Side-chain replacements in a nanobody directed at an MmcQ/YjbR family protein

The target is an MmcQ/YjbR family DNA-binding protein from Bacteroidota. Its site consists mainly of loops and strands bearing aromatic, acidic and lysine side chains.

Target sequence, possibly a single domain: MNIEEAREYCLSLKNVTECFPFDDVSLVFKVEGKMFLLLPLDTVEPCVSLKCSTDYIEDLRERYMAVEGAWHFNKKYWNTIYLDRDMPDSEIKHWIHHSYREVIAKLPKKIREAYENE

Starting nanobody (VHH) sequence: EVQLVESGGGVVQPGGSLRLSCAASGFTFSDHIMYWYRQAAGIERELIASITNGGRIRYVKSVKGRFTISRDNSENTMYLQMNSLRAEDTGLYYCATFSILGDGTEYIFHWGQGTLVTVSS

Numbering is sequential along each chain and follows no antibody scheme. Initially, the binder's CDR1 and CDR2 loops meet target residues including Asp23, Asp42 and His72, while CDR3 reaches target Phe22, Lys34, Lys51 and Phe73. All structures and binding changes described here are computational predictions, not observations. Each variant is made from, and compared with, the best design so far, termed the incumbent.

1. The CDR3 pair p.Ile100Phe/p.Phe109Trp strengthens the predicted interaction and is carried forward. Where Ile100 touches only target Phe73, Phe100 also reaches Phe22, Met35 and His72, suggesting that a ring fills this largely aromatic patch better. Trp109 still rests against target Phe22 and adds a hydrogen bond to the Pro21 backbone. Binder Tyr35 and Tyr37 lose hydrogen bonds, and neither replacement can be credited alone.

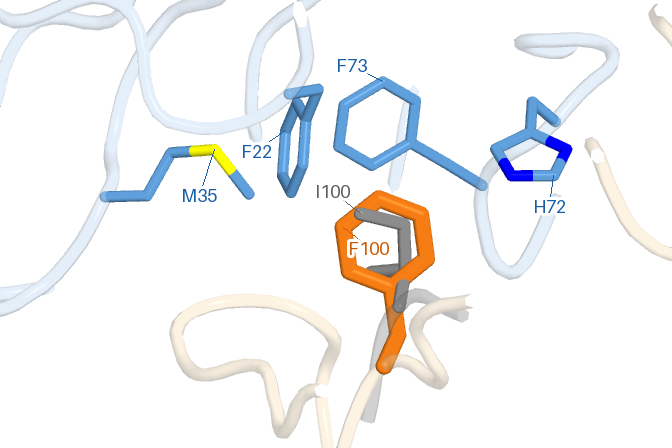
The p.Ile100Phe replacement, old side chain gray and new orange, with target Phe22, Met35, His72 and Phe73 in blue. Dashes in these pictures mark polar contacts in a single prediction; a bond that most other predictions lack is treated as absent in the text.

2. Introduced together, p.Thr52Asn/p.Arg56Lys/p.Arg58Leu/p.Leu101Ile improve the computed affinity, and all are retained. In CDR2, Lys56 forms a salt bridge to target Asp42 that Arg56 no longer holds in the incumbent. Leu58 lies against target Asp23, giving up arginine's bridges to Asp23 and Asp42. Binder positions 52 and 101 make no stable contact before or after, and individual contributions are unresolved.

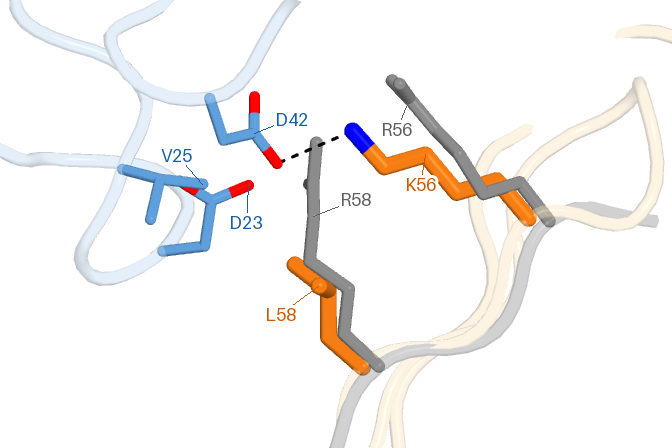
The p.Arg58Leu/p.Arg56Lys replacements with target Asp23, Val25 and Asp42.

3. The p.Asn53Val/p.Lys56Asn/p.Leu58Phe/p.Phe100Ser variant loses much of its predicted affinity. In CDR2, Val53 cannot reproduce asparagine's hydrogen bonds to target Trp71 and His72, neutral Asn56 forfeits the Asp42 bridge, and Phe58 shifts to target Asp24. Ser100 bonds to the target Asn74 backbone but packs only against Phe73. Polar and nonpolar losses probably combine.

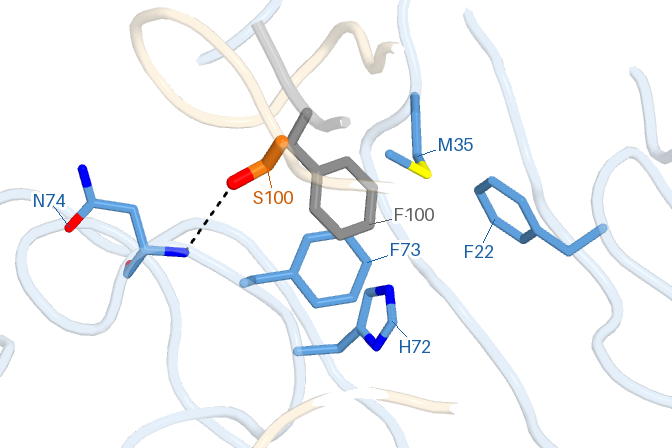
The p.Phe100Ser replacement with target Phe22, Met35, His72, Phe73 and Asn74.

4. The pair p.Asn53Met/p.Tyr107Asp greatly weakens the modelled interaction. Met53 touches target His72 without asparagine's hydrogen bonds. In CDR3, Tyr107 lies against target Pro21, Phe22 and Lys30 and hydrogen-bonds to that lysine, whereas Asp107 keeps only the Phe22 contact. Despite its complementary charge, aspartate may be too short to reach the lysine.

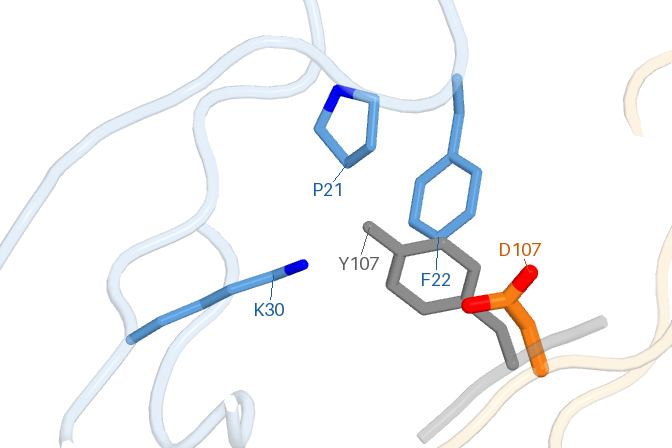
The p.Tyr107Asp replacement with target Pro21, Phe22 and Lys30.

5. Introduced into CDR3, p.Asp103Tyr/p.Gly104Ser severely compromises predicted affinity. The incumbent's Asp103 forms salt bridges with target Lys51 and Lys106, while Gly104 grazes target Met35, Phe73 and Trp78. The variant cannot be placed reliably on the target, so lost charge and added bulk are only plausible causes.

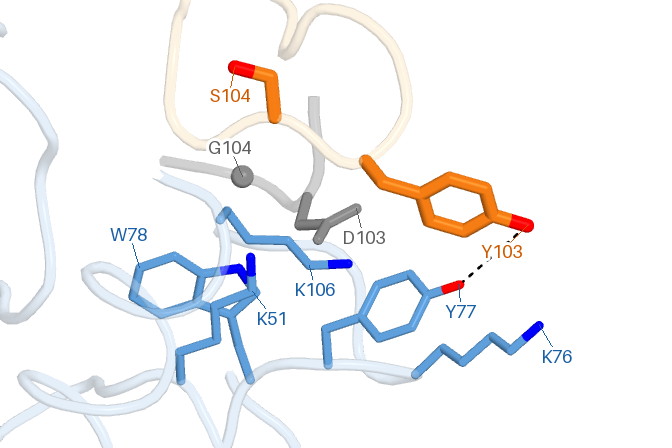
The p.Asp103Tyr/p.Gly104Ser replacements with target Lys51, Lys76, Tyr77, Trp78 and Lys106.

6. The p.Phe100Val/p.Asp103Gly variant suffers a large loss of computed affinity. Of phenylalanine's partners, Val100 retains only target Phe73. Gly103 preserves the backbone hydrogen bond to target Trp78 but has no side chain to pair with the lysines. Both smaller residues appear to leave useful surface unengaged.

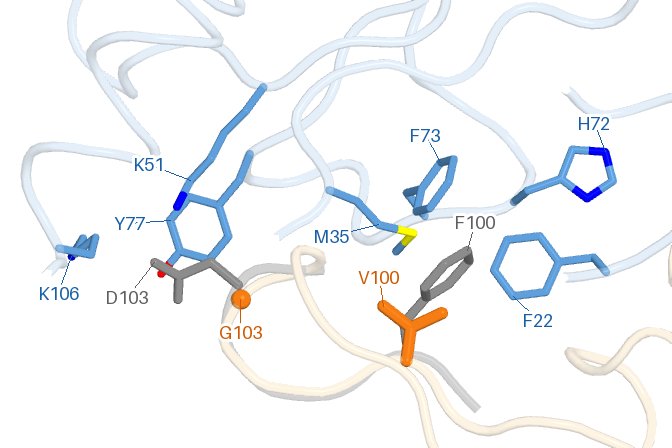
The p.Asp103Gly/p.Phe100Val replacements with target Phe22, Met35, Lys51, Phe73 and Lys106.

7. On its own, p.Glu106Met weakens the predicted interaction. This CDR3 position still lies along target Lys34, but its salt bridge disappears, as does binder Tyr35's hydrogen bond to the target Phe22 backbone. The negative charge seems to supply something that packing alone cannot.

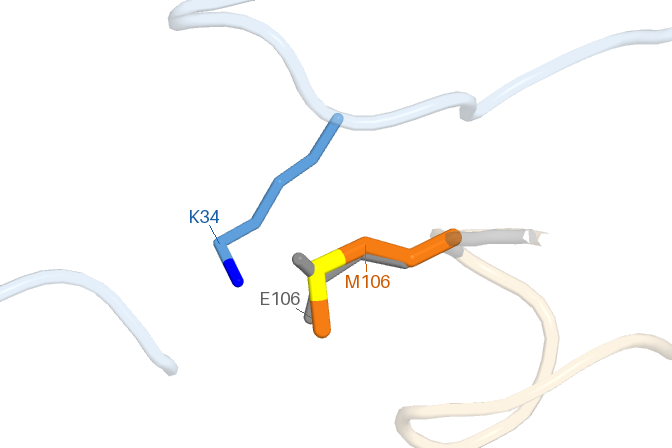
The p.Glu106Met replacement with target Lys34.

8. Placed in CDR3, p.Gly104Pro gives a sharply reduced modelled affinity. Proline sits more closely against target Phe73 and Trp78 than glycine does and adds a backbone hydrogen bond to Trp78, so the contacts do not explain the result. The loop may need a backbone conformation that proline's ring restricts.

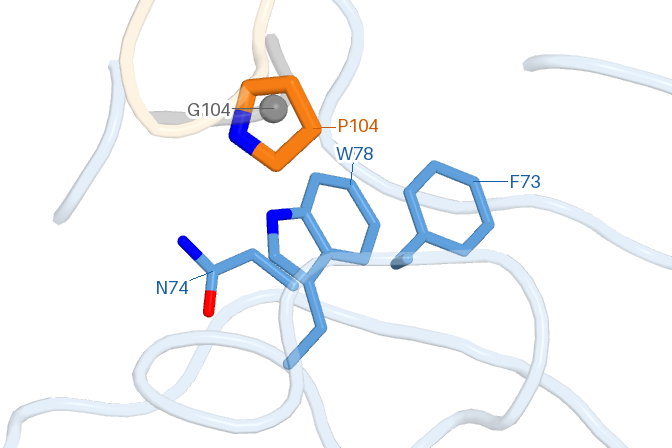
The p.Gly104Pro replacement with target Phe73, Asn74 and Trp78.

9. The p.Tyr35Trp/p.Phe100Tyr variant is predicted to lose considerable affinity. In CDR1, Trp35 keeps tyrosine's packing and hydrogen bond with target Phe22. Tyr100 loses Phe22 but holds target Met35, His72 and Phe73. So modest a change hardly accounts for the loss; the added hydroxyl or the larger indole may fit poorly.

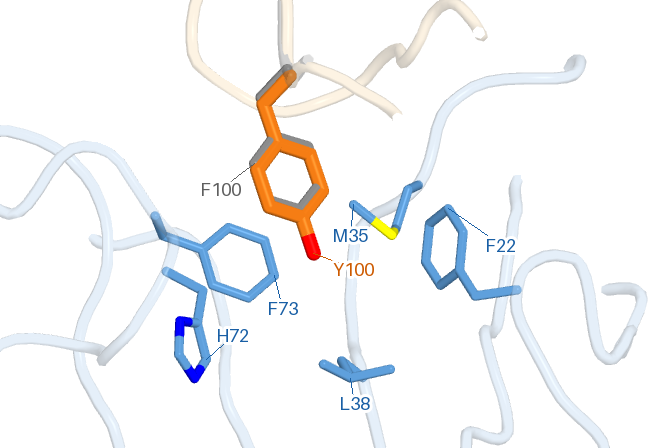
The p.Phe100Tyr replacement with target Phe22, Met35, Leu38, His72 and Phe73.

10. The combination p.Asp103Leu/p.Trp109Pro strongly weakens the computed interaction. Leu103 retains packing with target Lys51 and Tyr77 but cannot form salt bridges, and Pro109 no longer engages target Phe22. Binder Tyr35 and Phe100 also lose contacts. Lost charge, lost aromatic packing or both could be responsible.

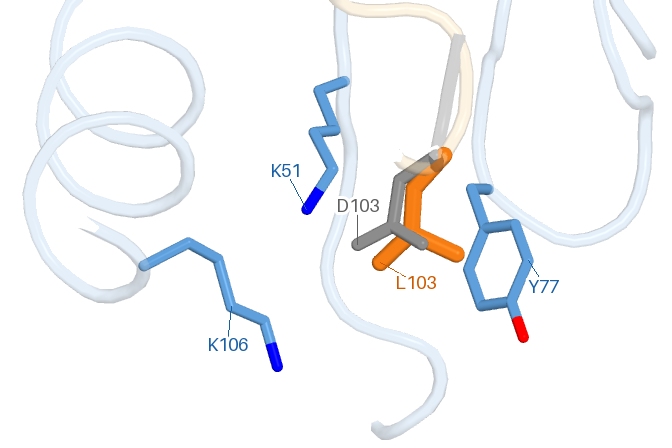
The p.Asp103Leu replacement with target Lys51, Tyr77 and Lys106.

11. Introduced across the CDRs, p.Asp31Ser/p.Asn52Gln/p.Asp103Trp/p.Gly104Arg gives a far lower predicted affinity, with no dependable binding geometry. Binder Asp31 and Asn52 have little or no target contact to lose. Removing the acid at 103 and adding bulk and positive charge near the target lysines is plausibly more disruptive, though these effects are not isolated.

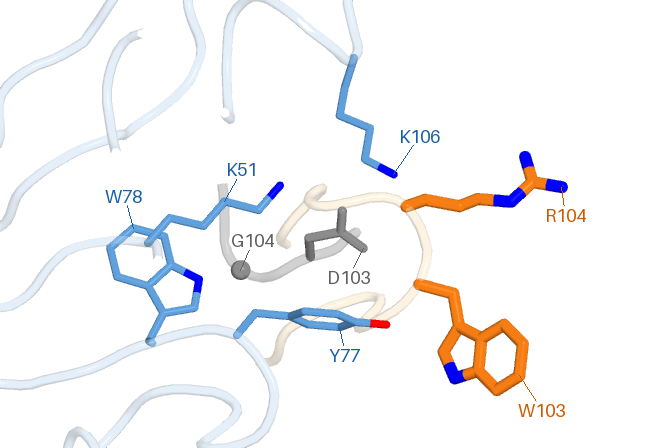
The p.Asp103Trp/p.Gly104Arg replacements, overlaid on the incumbent's pose, with target Lys51, Tyr77, Trp78 and Lys106.

12. The p.Leu58Arg/p.Phe98Tyr/p.Phe100Ile/p.Glu106Asp variant loses modelled affinity. Arg58 touches target Val25 instead of Asp23, Tyr98 in CDR3 adds target His72 to its Phe22 contact, and Asp106 conserves the bridge to target Lys34. Ile100 again reaches only target Phe73, and binder Tyr35 moves from target Phe22 to Asp23. Thinner packing around Phe22 may outweigh the gains.

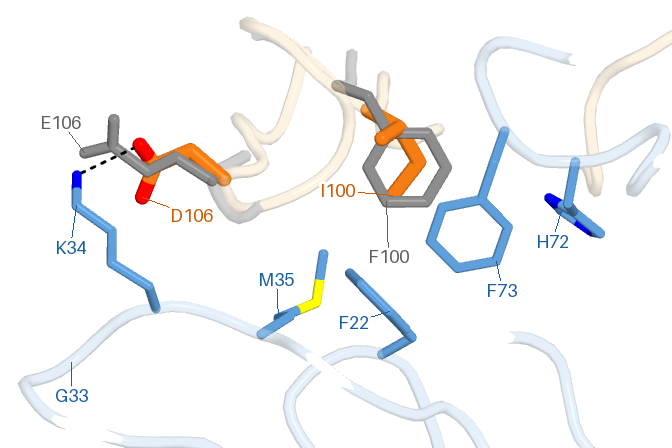
The p.Phe100Ile/p.Glu106Asp replacements with target Phe22, Lys34, Met35, His72 and Phe73.

13. The set p.Leu58Arg/p.Phe98Leu/p.Thr105Lys/p.Glu106Trp greatly weakens the predicted interaction and yields no trustworthy complex. In the incumbent, Leu58 touches target Asp23, Phe98 meets target Phe22, Thr105 pairs backbones with target Met35, and Glu106 bridges to target Lys34. Removing that acid while adding an adjacent lysine may make CDR3 too positive for this strand.

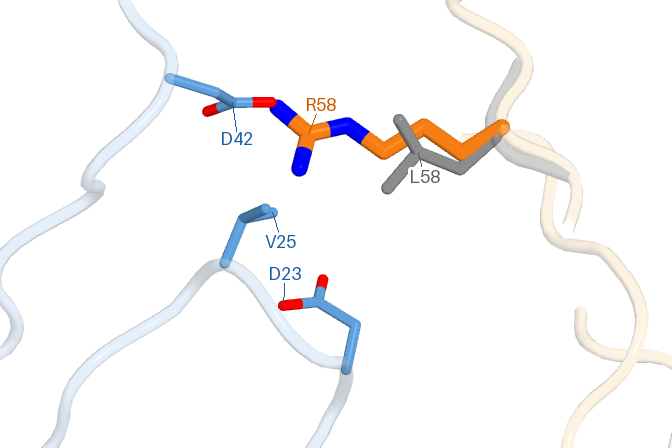
The p.Leu58Arg replacement, overlaid on the incumbent's pose, with target Asp23, Val25 and Asp42.

14. Introduced alone, p.Leu58Lys leaves computed affinity roughly conserved, and the incumbent stands. Lysine exchanges leucine's packing against target Asp23 for salt bridges to Asp23 and Asp42. The cost of stripping water from these charges may offset their attraction.

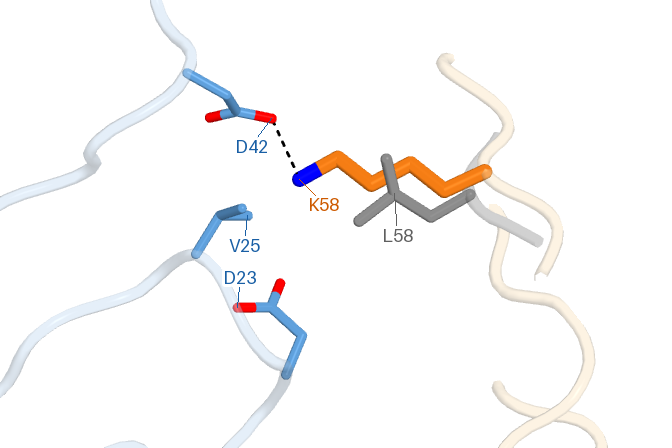
The p.Leu58Lys replacement with target Asp23, Val25 and Asp42.

15. The p.Ile33Trp variant gains predicted affinity and becomes the incumbent. In CDR1, Ile33 touches only target His72; Trp33 keeps that packing, hydrogen-bonds to His72 and extends to target Phe22. The broad indole with its polar NH apparently more than repays the contacts lost between binder Leu47 and target Asp23, and between binder Phe100 and target His72.

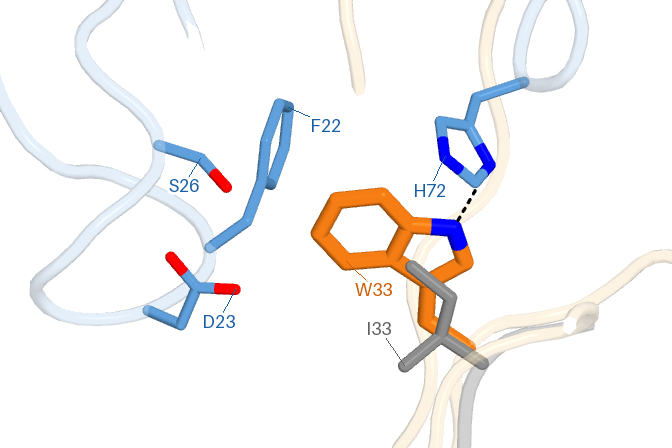
The p.Ile33Trp replacement with target Phe22, Asp23, Ser26 and His72.

16. The pair p.Phe100Gly/p.Glu106Gln severely weakens the modelled interaction. Gly100 abandons target Phe22, Met35 and Phe73, probably leaving a cavity. Gln106 remains against target Lys34 but offers a neutral hydrogen bond in place of the salt bridge.

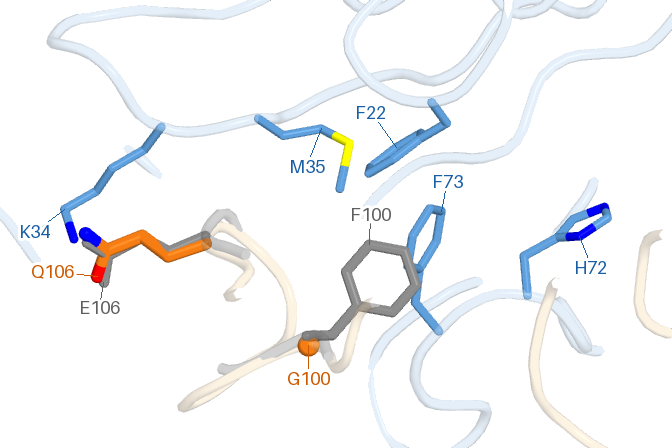
The p.Phe100Gly/p.Glu106Gln replacements with target Phe22, Lys34, Met35, His72 and Phe73.

The best design is variant 15, which carries p.Ile33Trp/p.Thr52Asn/p.Arg56Lys/p.Arg58Leu/p.Ile100Phe/p.Leu101Ile/p.Phe109Trp. It is predicted to bind far better than the starting nanobody, and its interface is modelled with confidence.

Final sequence: EVQLVESGGGVVQPGGSLRLSCAASGFTFSDHWMYWYRQAAGIERELIASINNGGKILYVKSVKGRFTISRDNSENTMYLQMNSLRAEDTGLYYCATFSFIGDGTEYIWHWGQGTLVTVSS

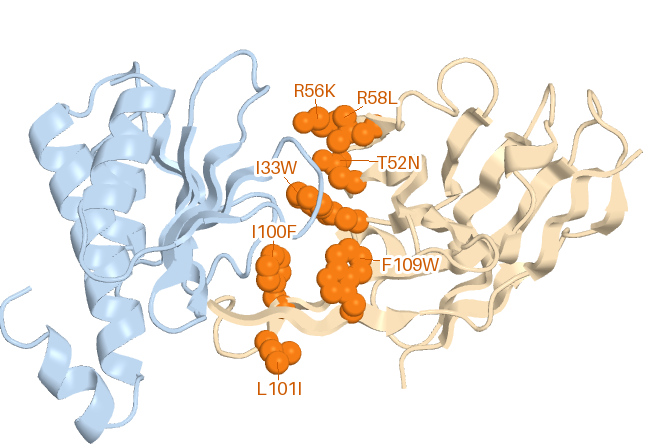
The whole final complex, target pale blue and binder pale orange, with side chains that differ from the start as orange spheres.

The predictions favor a binder that surrounds target Phe22 with aromatic side chains: Trp33, Tyr35, Phe98, Phe100, Tyr107 and Trp109. Among these, only Trp33 has an isolated benefit, although every variant that replaces Phe100 fares worse. They also favor acids at binder positions 103 and 106, facing target Lys51 and Lys34, alongside Thr105's backbone pairing with target Met35. In CDR2, the favored design has polar Asn53 at target His72 and basic Lys56 at target Asp42, while position 58 accepts leucine or lysine. Changes to avoid are neutralizing the CDR3 acids, shrinking the aromatic side chains and replacing Gly104, even when the substitute appears to add contacts.